The target is an integrase from Methylovulum, or possibly one domain of it. The site is a largely helical surface, together with the chain's N terminus and nearby loops.

Target sequence: MSILADEIRRLAHRYVRKGGKAHRRKQVQKLLLFVAWVETQEPVGHPARLGKRHVIGFWRAHDGLSDKTRYGYWLALCVLWGWLDKPGKPPRPFLRG

The binder is an antibody Fv, starting as: VH: QVQLQESGAEVMKPGASVKISCKATGYDDIFLAAEWVKQRPGHGLEWIGEIWPALGKAYYNEKFKGKATFTADTSSNTAYMQLSSLTSEDSAVYYCARVYGSYDYWGQGTTLTVSS VL: DIELTQSPATLSVTPGDSVSLSCRASQSDSKYFHWYQQKSHESPRLLIKYISTLESGIPSRFSGSGSGTDFTLSINSVETEDFGMYFCQQRYKNQITFGGGTKLEIK

Computed backbone of the complex, before any changes:
Amino acid sequence: MSILADEIRRLAHRYVRKGGKAHRRKQVQKLLLFVAWVETQEPVGHPARLGKRHVIGFWRAHDGLSDKTRYGYWLALCVLWGWLDKPGKPPRPFLRG
Amino acid sequence: QVQLQESGAEVMKPGASVKISCKATGYDDIFLAAEWVKQRPGHGLEWIGEIWPALGKAYYNEKFKGKATFTADTSSNTAYMQLSSLTSEDSAVYYCARVYGSYDYWGQGTTLTVSS
Amino acid sequence: DIELTQSPATLSVTPGDSVSLSCRASQSDSKYFHWYQQKSHESPRLLIKYISTLESGIPSRFSGSGSGTDFTLSINSVETEDFGMYFCQQRYKNQITFGGGTKLEIK
């Protein structure tokens, strides 16, 4: 299991217990996918080191995903930004390569 | 409990192609990534590559480009590896594994025998 | 290109011995370093993740350490169930490399 995935599960434990919503579990699964993928690209080591360049890299690597799917990932990343107390919002998925 | 079930053993002739499947079952309803690993008798483990089904992205060990092709069916939580232009060097046990940053779950292995 | 060199290739011991298995990486800087056990006729099993963290259900006689390019799996008081193959693994930049393995066998 990845170092970042362990931290995501720790941050998410209360979030997924509220309402038992499949939606929230799906968002956490998107976050787990995102951080696991970032770790295959470079050693990050801690969630606080996640930033805009990792999100931009994710969009560039996965430009074949539908707009709806990428928006779903972006919404999940907004939740992560909140957990990490980052200012603003993560980069949107409509980057031009 | 997550379990990985691979397709059964195969005996193939040189020059043929084979498709090995890996089905994930259990609580986890998303297949993050599937790893493929080769082990010849008396040899170690050799990474072939991985597929990220939800992302539609595959990464290959350079040694296996042109030999292995990965696909997946997210609706059935199944990953596939096709091996083409088979030779005796392709005779091995092939494992799939599910990735969470390390290999947490391994399939039982698929034995491939390529003989004339 | 990451290469992992495991040594020794074979380690013959008596149950109760304490042993160390070595794995040397050609490149450093990855916490994504893991140890696997493979017993005869079985799939590999994760023992230690991220250099030193025991996987759930793994006996405490196993431990991992290391930094830079040098990593060690230690087994304190080998038991008969521990015989088999041991592989190190490193992930770096969407590539995975396994070491050649160390066979732990009964003397």
């Amino acid at each position: 299991m990845s170092i970042l995935a362990d931290e995501i599960r720790r941050l998410a434990h209360r979030y997924v217990r509220k309402g038992g919503k499949a939606h929230r579990r799906k968002q956490v699964q998107k976050l787990l996918l995102f951080v696991a993928w970032v770790e295959t690209q470079e050693p990050v080591g801690h969630p606080a080191r996640l930033g805009k360049r990792h999100v931009i890299g994710f969009w560039r690597a996965h430009d074949g995903l539908s707009d709806k799917t990428r928006y779903g990932y972006w919404l999940a990343l907004c939740v992560l930004w909140g957990w990490l107390d980052k200012p603003g919002k993560p980069p949107r998925p409509f980057l031009r390569g | 409990q997550v379990q990985l079930q691979e397709s059964g053993a195969e005996v193939m002739k040189p020059g043929a192609s084979v498709k090995i499947s890996c089905k994930a079952t259990g609580y986890d309803d998303i297949f993050l990534a599937a790893e493929w690993v080769k082990q010849r008798p008396g040899h170690g483990l050799e990474w072939i590559g991985e597929i990220w089904p939800a992302l539609g992205k595959a990464y290959y060990n350079e040694k296996f480009k042109g030999k292995a092709t990965f696909t997946a069916d997210t609706s059935s939580n199944t990953a596939y590896m096709q091996l083409s232009s088979l030779t005796s060097e392709d005779s091995a046990v092939y494992y799939c594994a599910r990735v969470y940053g390390s290999y947490d779950y391994w399939g039982q292995g698929t034995t491939l025998t390529v003989s004339s | 290109d990451i290469e992992l060199t495991q040594s020794p290739a074979t380690l013959s011991v008596t149950p109760g011995d304490s042993v160390s298995l070595s794995c040397r990486a050609s490149q450093s800087d990855s916490k994504y370093f893991h140890w696997y056990q493979q017993k005869s006729h079985e799939s590999p099993r994760l023992l230690i993740k991220y250099i030193s963290t025991l996987e759930s259900g793994i006996p405490s006689r196993f431990s991992g350490s290391g930094s830079g390019t040098d990593f060690t799996l230690s087994i304190n008081s080998v038991e008969t169930e521990d015989f088999g193959m041991y592989f190190c693994q490193q992930r770096y930049k969407n590539q995975i490399t396994f070491g050649g393995g160390t066979k732990l066998e009964i003397k």

Numbering runs sequentially along each chain. Binder residues are marked VH or VL, and unmarked residues are the target's. Every structure and outcome here is computed, not measured.

At the start, CDR-H2 covers Leu33, Trp37 and their neighbors, CDR-H1 meets Gln29, and CDR-H3 and CDR-L2 hold the N terminus. CDR-L1 and CDR-L3 reach Glu39 and Thr40. Each candidate is built on, and compared with, the best design so far, the incumbent.

## Candidate 1

Q: VL Lys93, in CDR-L3, only grazes Thr40 and Gln41. Is the VL K93G variant predicted to be a poorer binder than the starting design?

A: Yes, a poorer one. The glycine grazes the same residues, and VH Asp29 gains a salt bridge to Arg9. These contacts do not explain the loss, though glycine may loosen the loop.

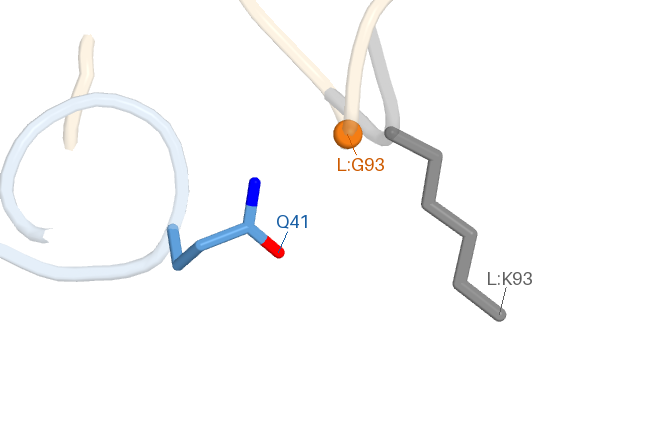
VL K93G near Gln41, with the old binder overlaid on the new pose: old side chain gray, new orange, target blue. Each close-up shows one of several predicted models, with close polar atoms joined by dashes; the text follows the consensus of the predictions, so the two can differ.

## Candidate 2

Q: VH Ser102 hydrogen-bonds to the Met1 backbone, and VL Arg91 rests against Thr40. Are VH S102R and VL R91M together expected to increase affinity?

A: No; a large decrease is expected, and no reliable pose emerges. Arginine may be too bulky for the serine's place, or methionine may miss polar interactions that VL Arg91 made.

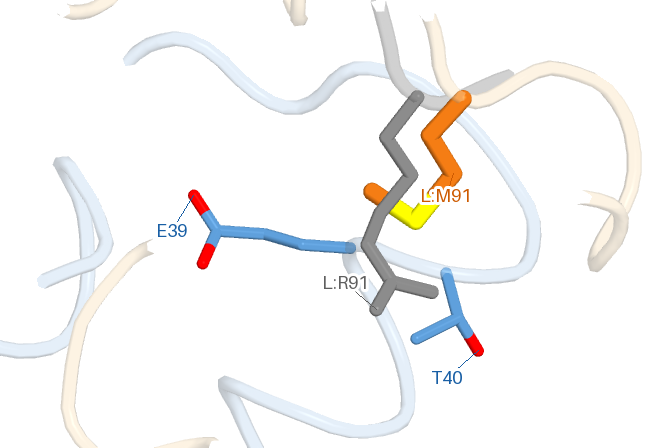
VL R91M with Glu39 and Thr40.

## Candidate 3

Q: VH Ile30 lies against Gln29, while VH Tyr103 has no consistent target contact. Is predicted binding preserved, improved or reduced following VH I30N and Y103N?

A: Improved, and this becomes the incumbent. VH Asn30 brushes Arg9, Gln29 and Leu32, and VH Asn103 brushes Met1. VH Val99, VL His34 and VL Leu46 now close around Met1. Removing the tyrosine ring may make room for that methionine, although neither substitution is tested alone.

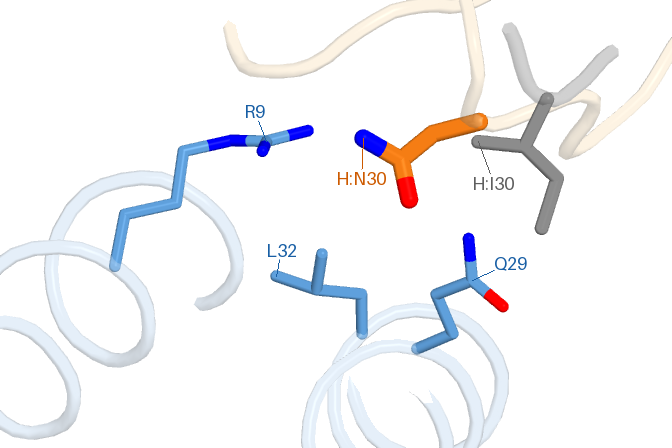
VH I30N with Arg9, Gln29 and Leu32, the old binder overlaid on the new pose.

## Candidate 4

Q: VH Phe31 makes no lasting contact, while VH Leu55 sits against Trp37, Phe58 and His62. Quick check on VH F31N with L55P: predicted gain, loss or wash?

A: A large loss, with no convincing placement on the target. Proline probably gives up leucine's reach into the aromatic cluster and may distort CDR-H2. Losing the phenylalanine could also unsettle CDR-H1.

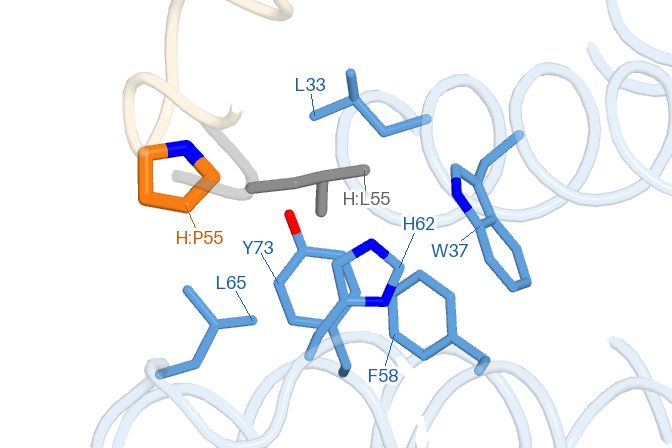
VH L55P overlaid on the earlier pose, with Trp37, Phe58, His62 and neighbors.

## Candidate 5

Q: VH Glu50 skims Thr40, and VH Tyr100 leans on Arg9. True or false: with VH E50Q and Y100R, predicted binding falls below the incumbent's.

A: True, far below, and the pose becomes uncertain. The pair removes a negative charge and adds a positive one where Arg9 lay against an aromatic ring, so repulsion is a plausible cause.

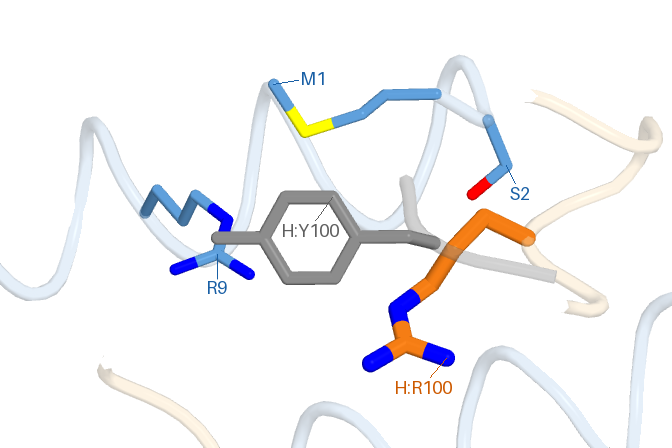
VH Y100R with Met1, Ser2 and Arg9.

## Candidate 6

Q: VH Gly56, in CDR-H2, has no regular contact with the target. Could you tell me whether VH G56R improves predicted affinity?

A: Yes, it improves, and the substitution is kept. The arginine reaches Leu65. Its long aliphatic stem likely covers the leucine while its charged tip stays in water, extending the interface.

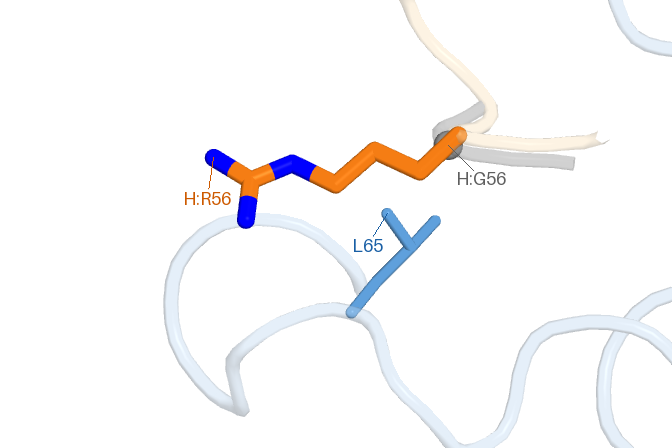
VH G56R with Leu65.

## Candidate 7

Q: In CDR-H3, VH Gly101 shares a backbone hydrogen bond with Ser2, and VH Asn103 just reaches Met1. Is the VH G101H, N103I variant predicted to bind more poorly than the incumbent?

A: Yes, more poorly. The histidine loses the Ser2 bond and merely brushes Asp6, and the isoleucine has no stable contact. VH Leu55 picks up Leu33, but the weaker hold on the N terminus probably matters more.

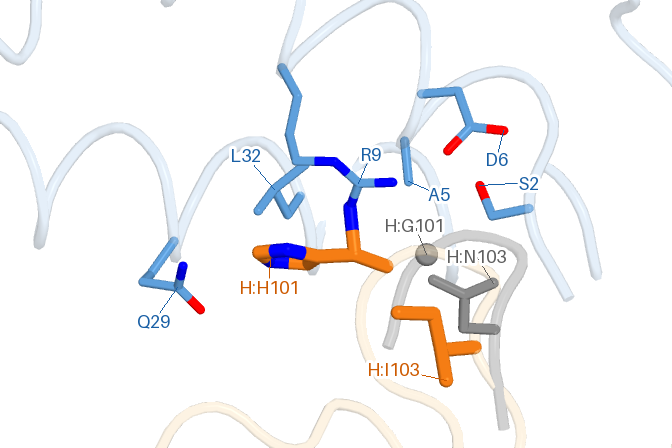
VH G101H and N103I, with target residues including Ser2, Asp6 and Arg9.

## Candidate 8

Q: VH Asp104 lightly touches Met1, as VL Lys93 does Thr40 and Gln41. Are VH D104F and VL K93F expected to increase affinity?

A: No; a decrease is expected. VH Phe104 packs against Met1, VL Phe93 meets Gln41 and Glu42, and VH Leu55 trades Tyr73 for Leu33. The added contact does not pay, perhaps because a ring suits that polar edge less than lysine does, or because the aspartate supported CDR-H3.

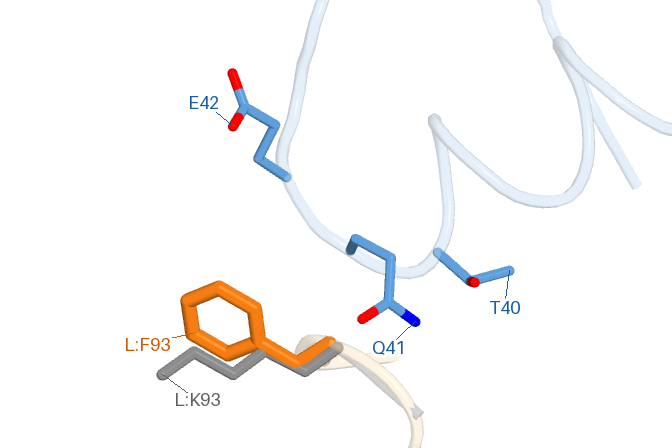
VL K93F with Thr40, Gln41 and Glu42.

## Candidate 9

Q: VH Asp29 has a backbone hydrogen bond to Gln29. VL Asn94 bonds to the Thr40 backbone and to Gln41. Is predicted binding preserved, improved or reduced following VH D29F and VL N94T?

A: Greatly reduced. VH Phe29 finds no steady partner, and VL Thr94 only skims Thr40 and Gln41. VH Phe31 moves onto Gln29 and Leu33, but VH Leu32 leaves Leu32 and Leu33, and VH Leu55 again swaps Tyr73 for Leu33. Losing hydrogen bonds on both flanks likely outweighs the new packing.

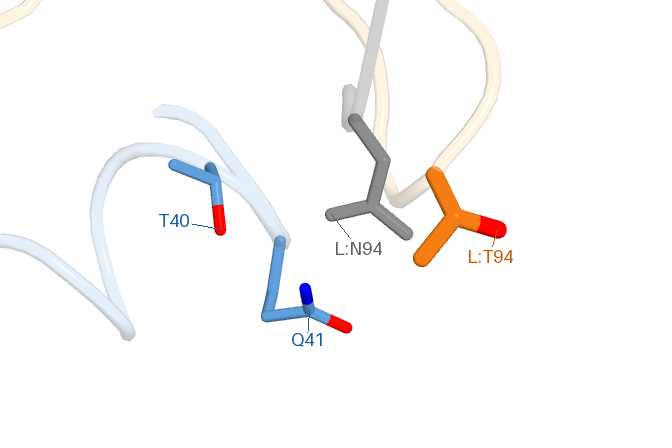
VL N94T with Thr40 and Gln41.

## Candidate 10

Q: VH Trp52 spans Leu33, Ala36, Trp37 and Thr40. VL Tyr32 hydrogen-bonds to Glu39 and lies against Pro43. VH W52D with VL Y32H: predicted gain, loss or wash?

A: A heavy loss, leaving no trustworthy pose. Aspartate would put a small charged group on a mostly hydrophobic helix face, and histidine may be too short to reach Glu39.

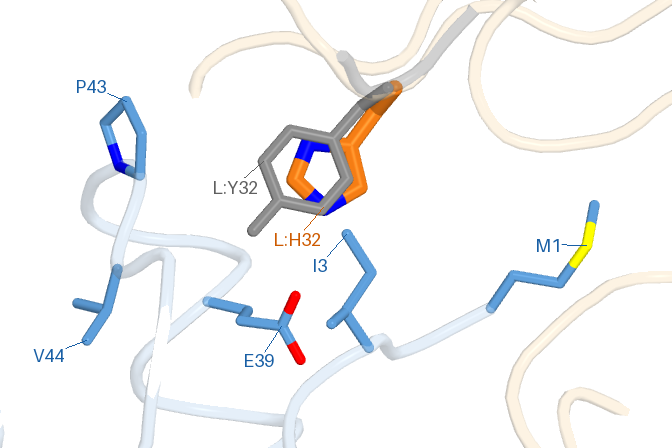
VL Y32H overlaid on the earlier pose, with Glu39, Pro43 and neighbors.

## Candidate 11

Q: VH Trp52 still covers that helix face, and VH Val99 adjoins Met1. True or false: with VH W52Q and V99L, predicted binding no longer matches the incumbent's.

A: True, it falls far short, and the binder cannot be placed with confidence. Neutral glutamine fares like aspartate, suggesting that the broad indole ring matters. Both come with a second substitution, however, and here leucine could crowd Met1.

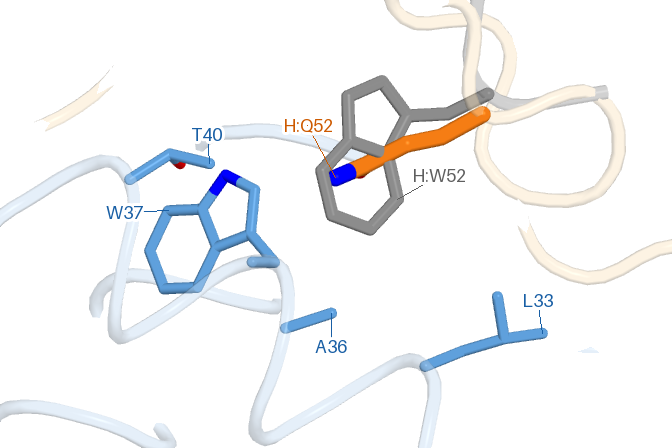
VH W52Q with Leu33, Ala36, Trp37 and Thr40.

## Candidate 12

Q: In the present incumbent, VL Lys93 still grazes Thr40 and Gln41. Could you tell me whether VL K93G improves predicted affinity on this background?

A: No, it drops sharply. Local contacts are unchanged, while distant VH Leu55 loses Tyr73. The cause is unclear, but every candidate replacing this lysine scores a loss, so it may support the loop or the overall fit.

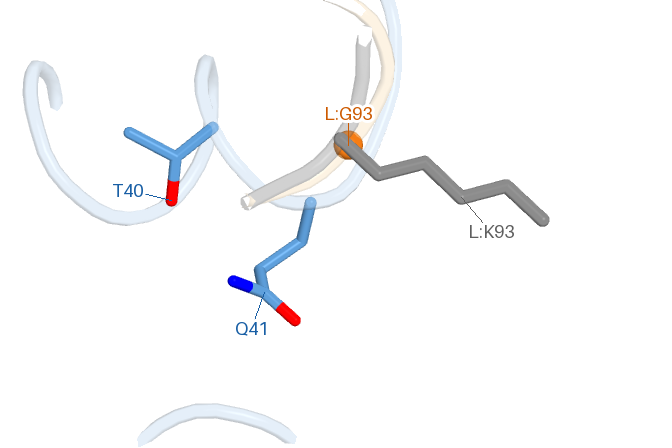
VL K93G with Thr40 and Gln41.

## Candidate 13

Q: VH Ser102 now hydrogen-bonds to Asp6 through backbone and side chain, and VL Ser30 skims Pro43. Is the VH S102H, VL S30Y variant predicted to be a poorer binder?

A: Yes, much poorer. Neither new residue keeps contact with the target. VH Tyr100 gains Met1 and Ala5, and VH Leu55 gains Leu33. However, VH Lys57 loses its bond to Ala61, VL His34 leaves Met1, and VH Leu32 leaves Leu32. As with arginine earlier, a large side chain at VH 102 may not fit.

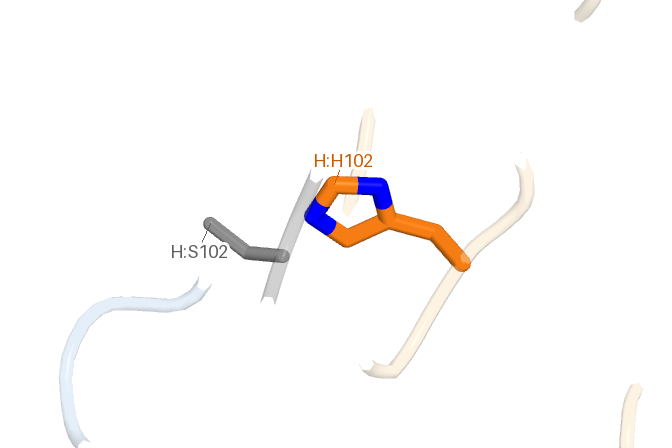
VH S102H, with the old binder overlaid on the new pose and no target residue close enough to draw.

## Candidate 14

Q: VH Leu32 contacts the target's Leu32 and Leu33, and VH Gly101 bonds to the Ser2 backbone. Are VH L32Y and G101S expected to increase affinity?

A: No; little change is expected, and the incumbent stays. VH Tyr32 covers Leu33 and Ala36, while VH Ser101 keeps the Ser2 bond and adds one to Arg9. VH Leu55 gains Leu33 and VL Tyr32 gains Ile3, but VH Ser102 loses a bond to Asp6. Gains and losses seem to cancel.

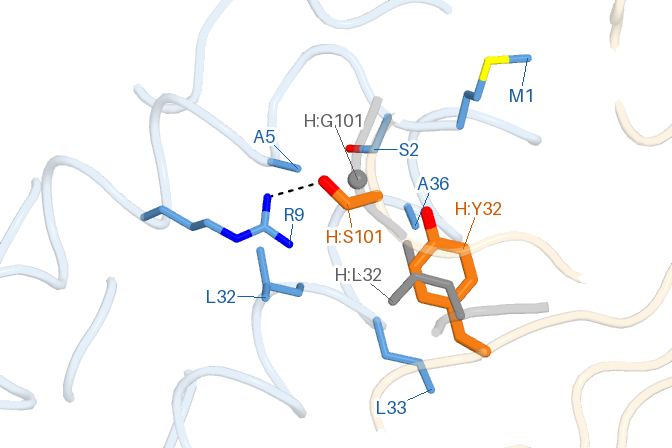
VH L32Y and G101S, with target residues including Ser2, Arg9, Leu33 and Ala36.

## Candidate 15

Q: VH Ala54 touches Leu33, and VH Gly101 has its backbone bond to Ser2. Is predicted binding preserved, improved or reduced following VH A54Q and G101V?

A: Improved, and both are kept. VH Gln54 retains Leu33 and hydrogen-bonds to Gln29. VH Val101 keeps the Ser2 bond and nestles among Ala5, Asp6, Arg9 and Leu32, a spot that VH Leu32 partly vacates by leaving the target's Leu32. VH Tyr100 gains a backbone bond to Met1, and VH Ser102 a bond to Arg9. Valine plausibly fills a hollow that serine underfills and histidine overfills, though the glutamine may share the credit.

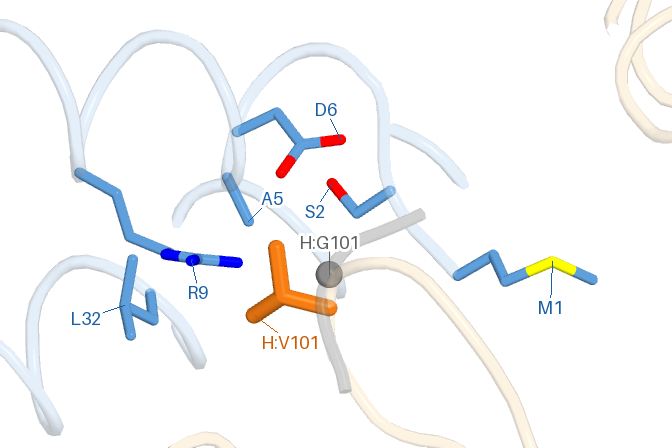
VH G101V with Met1, Ser2, Ala5, Asp6, Arg9 and Leu32.

## What the target wants

The best design carries VH I30N, A54Q, G56R, G101V and Y103N, with VL unchanged. It has a confidently modelled interface and is predicted to bind far better than the start.

Final sequence: VH: QVQLQESGAEVMKPGASVKISCKATGYDDNFLAAEWVKQRPGHGLEWIGEIWPQLRKAYYNEKFKGKATFTADTSSNTAYMQLSSLTSEDSAVYYCARVYVSNDYWGQGTTLTVSS VL: DIELTQSPATLSVTPGDSVSLSCRASQSDSKYFHWYQQKSHESPRLLIKYISTLESGIPSRFSGSGSGTDFTLSINSVETEDFGMYFCQQRYKNQITFGGGTKLEIK

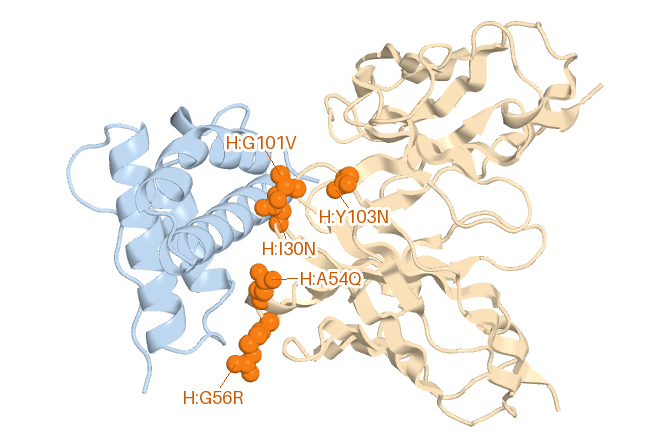
The final complex, target pale blue and binder pale orange, with side chains changed from the start as orange spheres.

The predictions favor broad hydrophobic cover in the center: tryptophan at VH 52 over Leu33 through Thr40, and leucine at VH 55 against Trp37, Phe58 and Tyr73. Arginine at VH 56 extends that cover to Leu65.

At the N terminus, they favor backbone pairing with Met1 and Ser2, room for the Met1 side chain, compact valine at VH 101, and serine at VH 102 for Asp6 and Arg9. Around the rim, they favor hydrogen-bonding partners: VH Gln54 for Gln29, VL Tyr32 for Glu39 and VL Asn94 for Gln41.

They disfavor replacing VL Lys93. From paired substitutions, and so less certainly, they also disfavor smaller polar residues at VH 52, proline at VH 55, positive charge facing Arg9, and bulky side chains at VH 101 or 102.